Mutating a helical minibinder against an ISAs1 family transposase

A tryptophan near the end of the target chain marked one edge of the site, beside a run of hydrophobic side chains on neighbouring helices. The target was an ISAs1 family transposase from Escherichia coli, possibly a single domain of it.

Target sequence: MSIIPDYRQAWKVEHKLSDILLLTICAVISGAEGWEDIEDLGETHLNFLKQYGDFENGIPVHDTIARVVSCISPAKFHECFINWMRD

Starting minibinder, 92 residues: DSSEEVEKIKTKVAKLVKEIFDKAEEAKDLDDDEKRETLEDVLDLAEQMLDMLKDFFKKNAKKMSKGRKKLIKEVMELIKSLIEAIKELINN

Structure prediction before any mutation:
Amino acid sequence: MSIIPDYRQAWKVEHKLSDILLLTICAVISGAEGWEDIEDLGETHLNFLKQYGDFENGIPVHDTIARVVSCISPAKFHECFINWMRD
Amino acid sequence: DSSEEVEKIKTKVAKLVKEIFDKAEEAKDLDDDEKRETLEDVLDLAEQMLDMLKDFFKKNAKKMSKGRKKLIKEVMELIKSLIEAIKELINN
Repeated sequence: MSIIPDYRQAWKVEHKLSDILLLTICAVISGAEGWEDIEDLGETHLNFLKQYGDFENGIPVHDTIARVVSCISPAKFHECFINWMRD
Repeated sequence: DSSEEVEKIKTKVAKLVKEIFDKAEEAKDLDDDEKRETLEDVLDLAEQMLDMLKDFFKKNAKKMSKGRKKLIKEVMELIKSLIEAIKELINN
């Protein structure tokens, strides 16, 4: 599942919603103080994350994480999941 | 809490996230009865994940900065939205 579904709008289909959620939850459990810390904590825990998500291309860079996260409100997340399931 | 406890919670949540989305993806191609049953399993897993994060927050909130508390609450709101989306799919 991807939260960046249309490459023609400068969004990329390289990060699944599940992978972003996994990274985010693991980062907050590990001590993230804000969204800006998630990239560094993801890199620290990369080998762990690879066991559960698709991180073969590494952790999304800070700008990518910030851009994706700033577009994810609870309402948008809900919409993305519904659309993904109906796809 | 202890580093070992954090690692155990992190591992359990990671397994839940993977299982939630694997089962949800599986459900996309199932017949109505099997899809509903599988989505009910996904709902249970998502609720377990939310409960674990709420419990983690409750036990550790006194030690958290305002920024970390806000971030964890935002993540919990994302999980609640996932739960509501799953419920909507179950009820059509």

The binder met the target mainly through helices 1 and 3, with a little help from helix 2. Every structure and outcome here was computed, and none was measured in an experiment. Each step added mutations to the baseline, meaning the best design so far.

Step 1. K10R changed a helix 1 lysine that touched target C26 and F48 and hydrogen-bonded to H45, while L89N replaced a helix 3 leucine lying against target F81, I82 and M85. The bottom line was that predicted binding was unaffected, so the baseline stayed. R10 moved its hydrogen bond to target S30, and N89 kept only M85, suggesting some latitude at both positions.

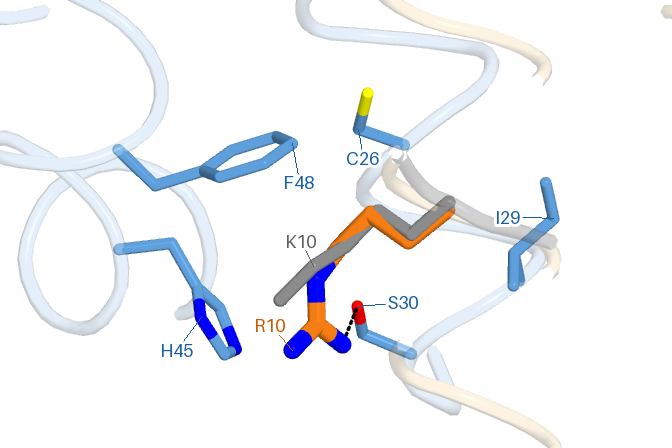
K10R, with the old side chain in gray, the new one in orange, and target C26, S30, H45 and F48 in blue. Only one of the repeated predictions is pictured each time, with dashes for its possible hydrogen bonds; the text counts only contacts that most of the models share.

Step 2. F21Y altered a helix 1 ring contacting target S18, L21, F81 and W84, and L78Y a helix 3 leucine against target I72 and F77. With both swapped in, the design was predicted to bind like the baseline, and neither was kept. Y21 traded target L21 for W11, while Y78 hydrogen-bonded to the backbone of target V69 and I72. The new bonds may only have repaid the cost of taking hydroxyls out of water.

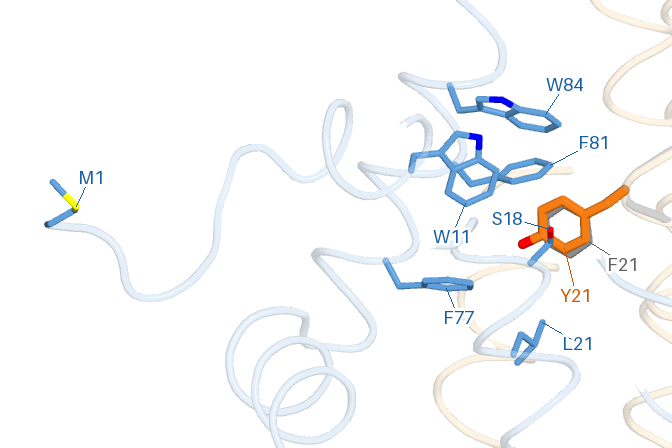
F21Y among target W11, S18, L21, F81 and W84.

Step 3. E77Q, L78Y and S81A all lay in helix 3, where E77 grazed target P74, L78 met target I72 and F77, and S81 hydrogen-bonded to the P74 backbone. The variant's modelled engagement remained steady, and it was set aside. Y78 bonded to the target I72 backbone. A81 still rested on P74 without the serine's hydrogen bond, which therefore looked dispensable.

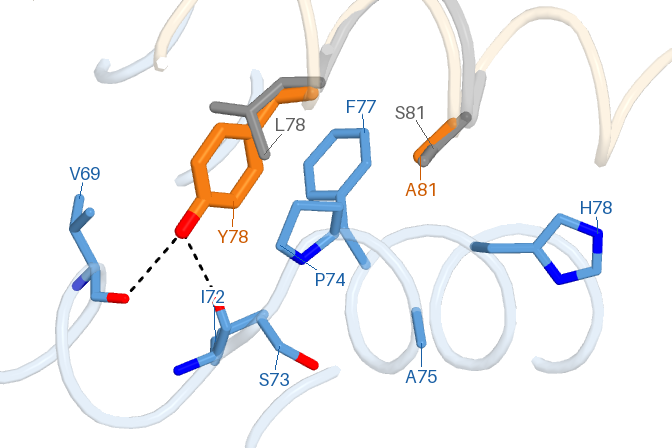
L78Y and S81A beside target I72, S73, P74 and F77.

Step 4. A27L enlarged a helix 1 alanine just within reach of target M85. It came with S81A, beside target P74, and R68K, at a helix 3 arginine that hydrogen-bonded to the backbone of target V28 and I29. Judged against the baseline, the set diminished predicted binding and was dropped. K68 lacked those bonds, and L27 settled on M85 while binder K28 lost its hold on target W84 and M85. The leucine may have displaced its neighbour, although no mutation was isolated.

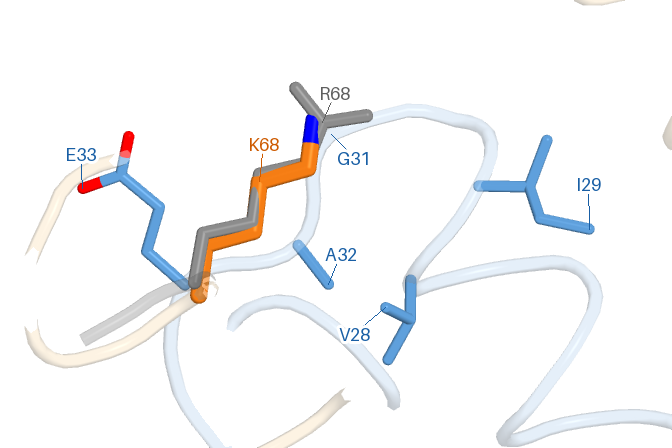
R68K near target V28, I29, G31 and E33.

Step 5. V17T and A24V changed helix 1 residues, the first touching target L22 and the second F81 and W84, while R68L removed the arginine bonded to target V28 and I29. After these mutations, the binder was expected to bind as before, and the baseline stood. T17 and V24 kept the same partners, and L68 leaned on target V28 and G31. The arginine's backbone bonds were apparently not essential.

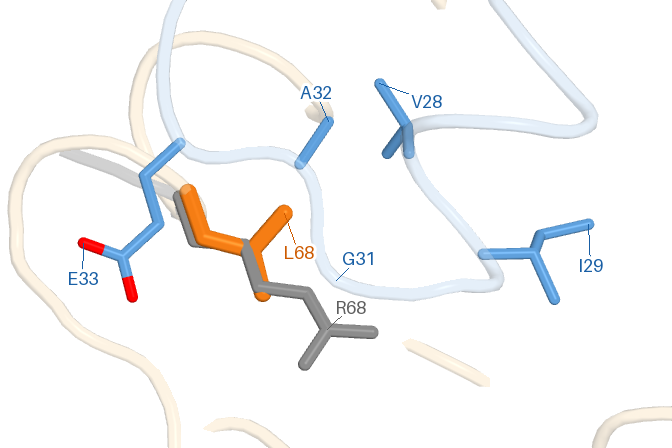
R68L near target V28, I29, G31 and E33.

Step 6. In helix 1, K18G removed a side chain lying on target Y52, and A24M lengthened one facing target F81 and W84. In helix 3, E84R reversed a charge that skimmed target H78. The upshot was poorer predicted binding, and nothing was retained. M24 added target M85, but both G18 and binder K15 lost Y52. Uncovering that ring, or placing flexible glycine within a helix, could explain the decline.

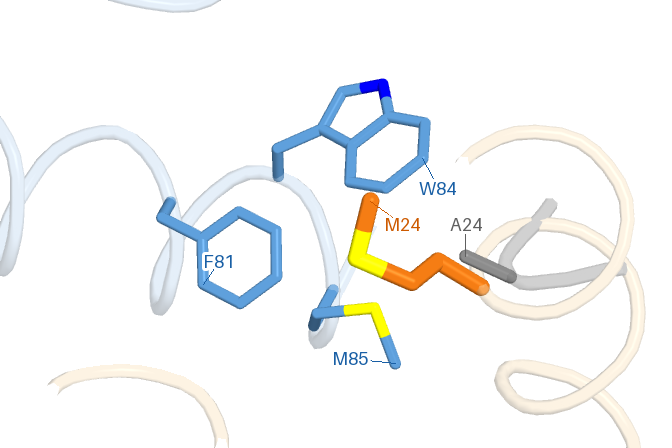
A24M with target F81, W84 and M85.

Step 7. V75L and L78Y changed helix 3 residues, the valine touching target I25 and the leucine I72 and F77. N92D altered the binder's last residue, which had no stable partner. Swapping these in gave a stronger predicted binder, which became the baseline. L75 spread across target T24, I25 and V28, Y78 bonded to the backbone of target V69 and I72, and D92 formed a salt bridge with target R86. Earlier sets containing L78Y had been neutral, so the larger aliphatic side chain and the charge pair seemed the likelier contributors.

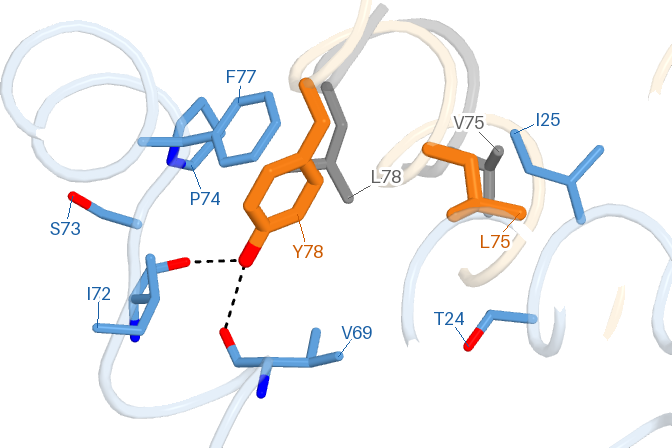
L78Y and V75L with target T24, I25, V69, I72 and F77.

Step 8. I9V and E25Q changed helix 1 residues touching target I29 and W84 respectively, and L82N replaced a helix 3 leucine against target F77 and F81. This variant's predicted engagement faded, and it was discarded. V9 and Q25 kept their partners, but N82 lost F81, and binder F21 slipped off target L21. A polar amide probably suited this aromatic patch poorly.

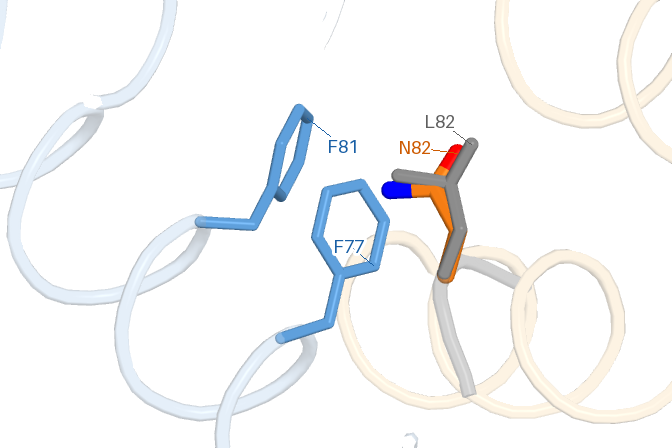
L82N beside target F77 and F81.

Step 9. Y78E, I79P and L82F fell in helix 3, where Y78 spanned target V69, I72, S73, P74 and F77, I79 brushed target I25, and L82 met target F77 and F81. Relative to the baseline, they greatly diminished computed binding and were rejected. E78 touched target L21 and F77 without the backbone bonds, while F82 kept both aromatic partners. Proline probably distorted the helix, and a carboxylate among hydrophobic groups may have added to the cost.

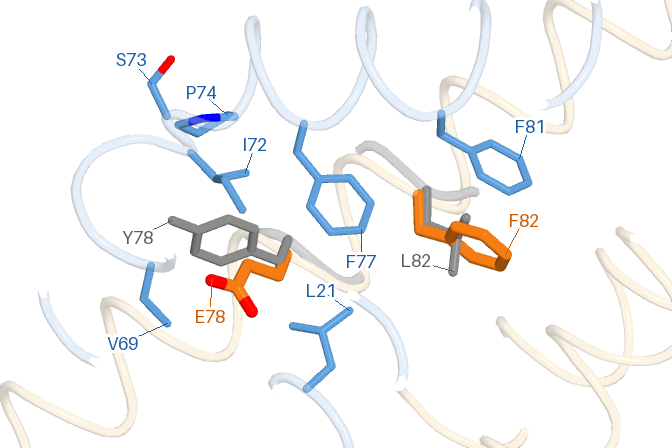
Y78E and L82F among target L21, I72, P74, F77 and F81.

Step 10. V17T, at the valine touching target L22, was paired with L89M, at the leucine on target F81, I82 and M85. On balance, predicted binding was unaffected, leaving the baseline in place. T17 still met L22, and M89 gave up only F81. Both replacements were close in size to the originals, which may explain the tolerance.

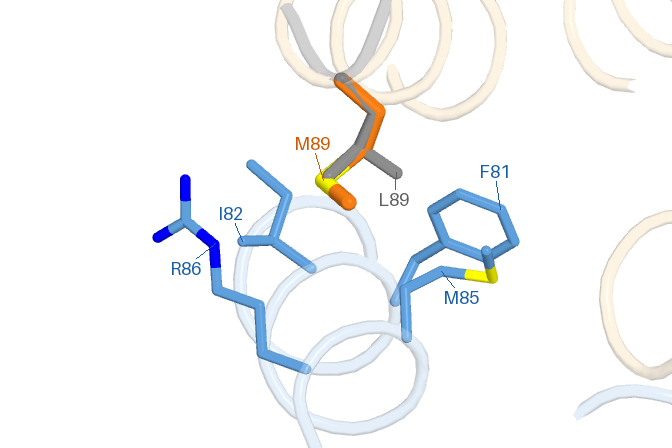
L89M with target F81, I82, M85 and R86.

Step 11. V17F enlarged the same valine by target L22, and K28R changed a helix 1 lysine that touched target W84 and M85 and bonded to the W84 backbone. K80Q, in helix 3, altered a residue without a stable contact. With these swapped in, the binder ended up stronger in the prediction and became the baseline. F17 reached target S18, L21, L22 and I25, R28 added a salt bridge to target D87, and Q80 stayed clear. Fuller hydrophobic packing and the new charge pair were both plausible causes.

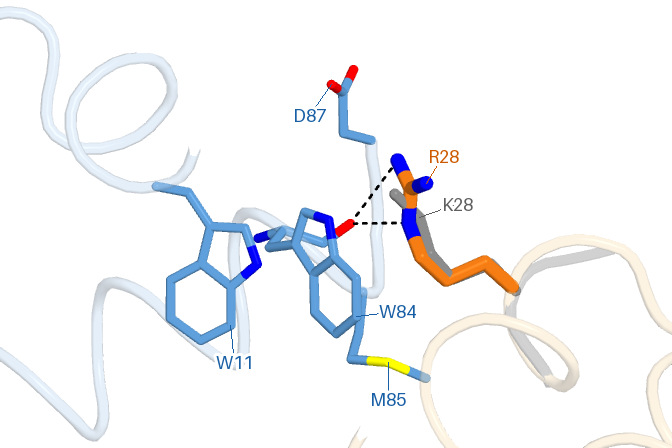
K28R with target W11, W84, M85 and D87.

Step 12. K10F, F21D and R28K all lay in helix 1. K10 had contacted target C26, H45 and F48, F21 had met target W11, S18, F77 and F81, and R28 had held target W84, M85 and D87. The variant's modelled engagement weakened, so the baseline was kept. F10 lay against the lysine's former partners, but D21 merely grazed S18, and K28 lost M85 and the salt bridge. Exchanging a ring for a charge in an aromatic cluster was a likely, though unisolated, cause.

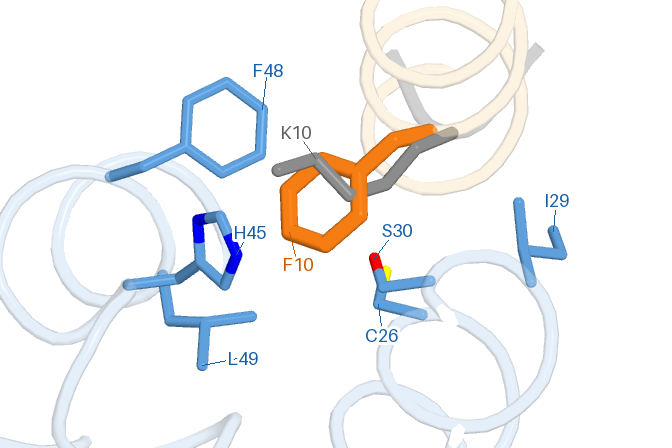
K10F among target C26, H45, F48 and L49.

Step 13. V6A trimmed a helix 1 valine on target I29, and K73R changed a helix 3 lysine with no lasting contact. Compared with the baseline, the pair conferred no change in predicted binding and was not adopted. A6 scarcely reached I29, and R73 found no partner. Binder K10 now touched I29, perhaps compensating.

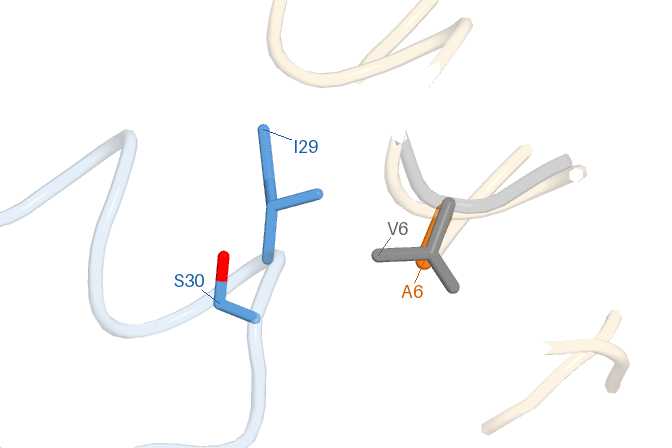
V6A beside target I29 and S30.

Step 14. In binder helix 3, I72L changed an isoleucine on target V28. Y78L removed the tyrosine that bonded to the backbone of target V69 and I72 and also touched L21, S73, P74 and F77. After these mutations, the binder was predicted to bind tighter, and both entered the baseline. L72 still met V28, L78 kept only S73, P74 and F77, and binder S65 gained a hydrogen bond to target E33. With so much contact lost, the interface offered no clear explanation.

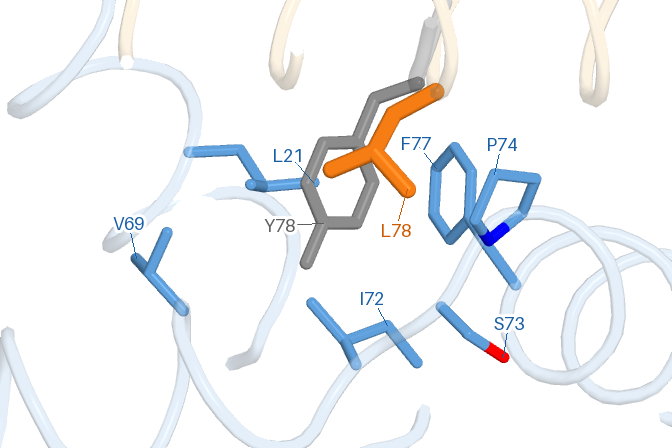
Y78L with target V69, I72, S73, P74 and F77.

Step 15. K10R and A14K changed helix 1, where the lysine touched target C26 and F48 and the alanine sat against target F48 and Y52. L71Y replaced a helix 3 leucine on target T24, V28 and W35. The net result was far poorer predicted binding, and the set was dropped. R10 bonded to target S30, K14 shifted to target L22 and C26, and Y71 kept only W35. Binder K15 also lost Y52. As K10R had been tolerated in step 1, crowding at position 14 or 71 seemed more likely.

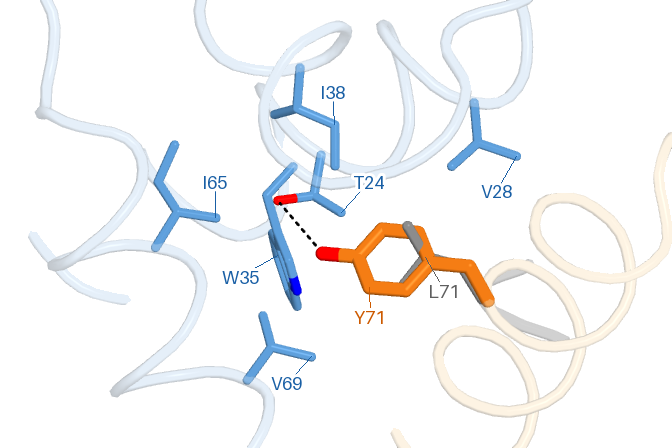
L71Y among target T24, V28, W35 and I38.

Step 16. A14E replaced the alanine by target F48 and Y52, L71V shortened the leucine on target T24, V28 and W35, and E77V changed a glutamate at the fringe of target P74. Swapping them in left a much weaker predicted binder, so the baseline held. E14 added target L22 and C26, V71 lost T24, and V77 rested on P74. Burying a long, charged side chain at position 14 could explain both this step and the previous one, but position 71 changed each time too.

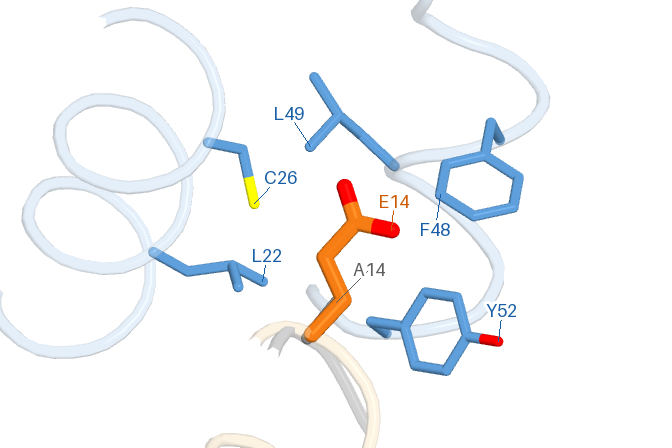
A14E among target L22, C26, F48 and Y52.

Step 17. K10A, E25D and S81A shortened side chains that met the target at C26 and F48, at W84, and at P74, respectively. The variant's computed engagement held steady, and the baseline was unchanged. A10 made only glancing contacts, D25 stayed on W84, and A81 touched P74 without a hydrogen bond. Neither the lysine nor the serine hydroxyl appeared necessary.

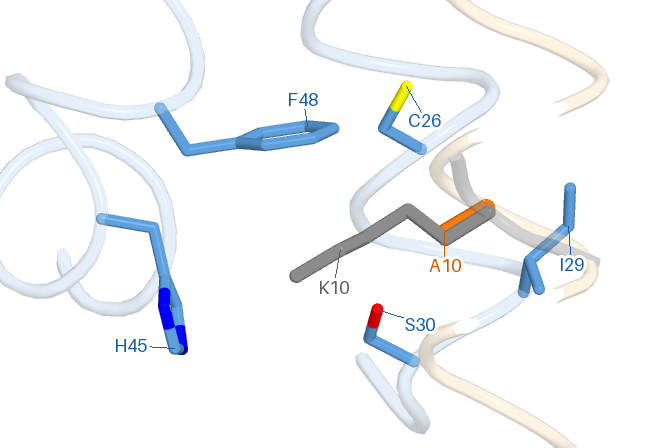
K10A near target C26, I29, S30 and F48.

The best design was the one from step 14, predicted to bind far better than the start and modelled with a confident interface. It carried V17F, K28R, I72L, V75L, K80Q and N92D, with position 78 back to leucine.

Final sequence: DSSEEVEKIKTKVAKLFKEIFDKAEEARDLDDDEKRETLEDVLDLAEQMLDMLKDFFKKNAKKMSKGRKKLLKELMELIQSLIEAIKELIND

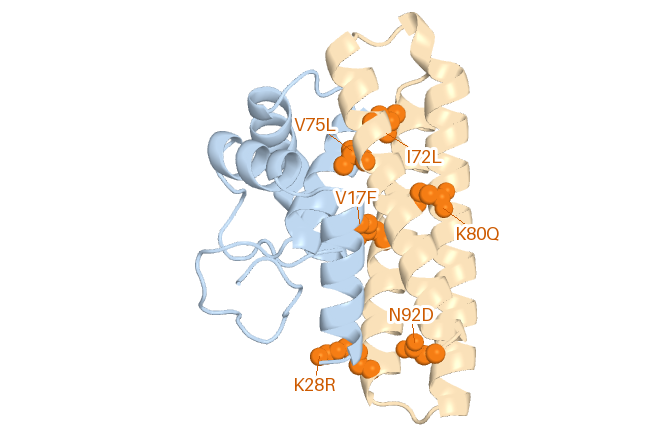
The final complex, with the target in pale blue, the binder in pale orange, and side chains that differ from the start as orange spheres.

Overall, the predictions favored a hydrophobic binder face with charge pairs at its edge. On helix 1, that meant phenylalanine at 17 over target L21, L22 and I25, an aromatic ring at 21 near target F81, and a small alanine at 14 against target F48 and Y52, with binder K18 also covering Y52. On helix 3, they favored leucines at 71, 72 and 75 along target T24, I25, V28 and W35, and at 78 and 82 around target F77. At the edge, binder R28 and D92 complemented target D87 and R86. All gains came from grouped mutations, so individual credit remained uncertain.

Binder positions 6, 10, 25, 81 and 89 tolerated change, and extra hydrogen bonds did not reliably help. The predictions disfavored designs with charges at 14, 21 or 78, a polar amide at 82, tyrosine or valine at 71, or glycine or proline within the contacting helices.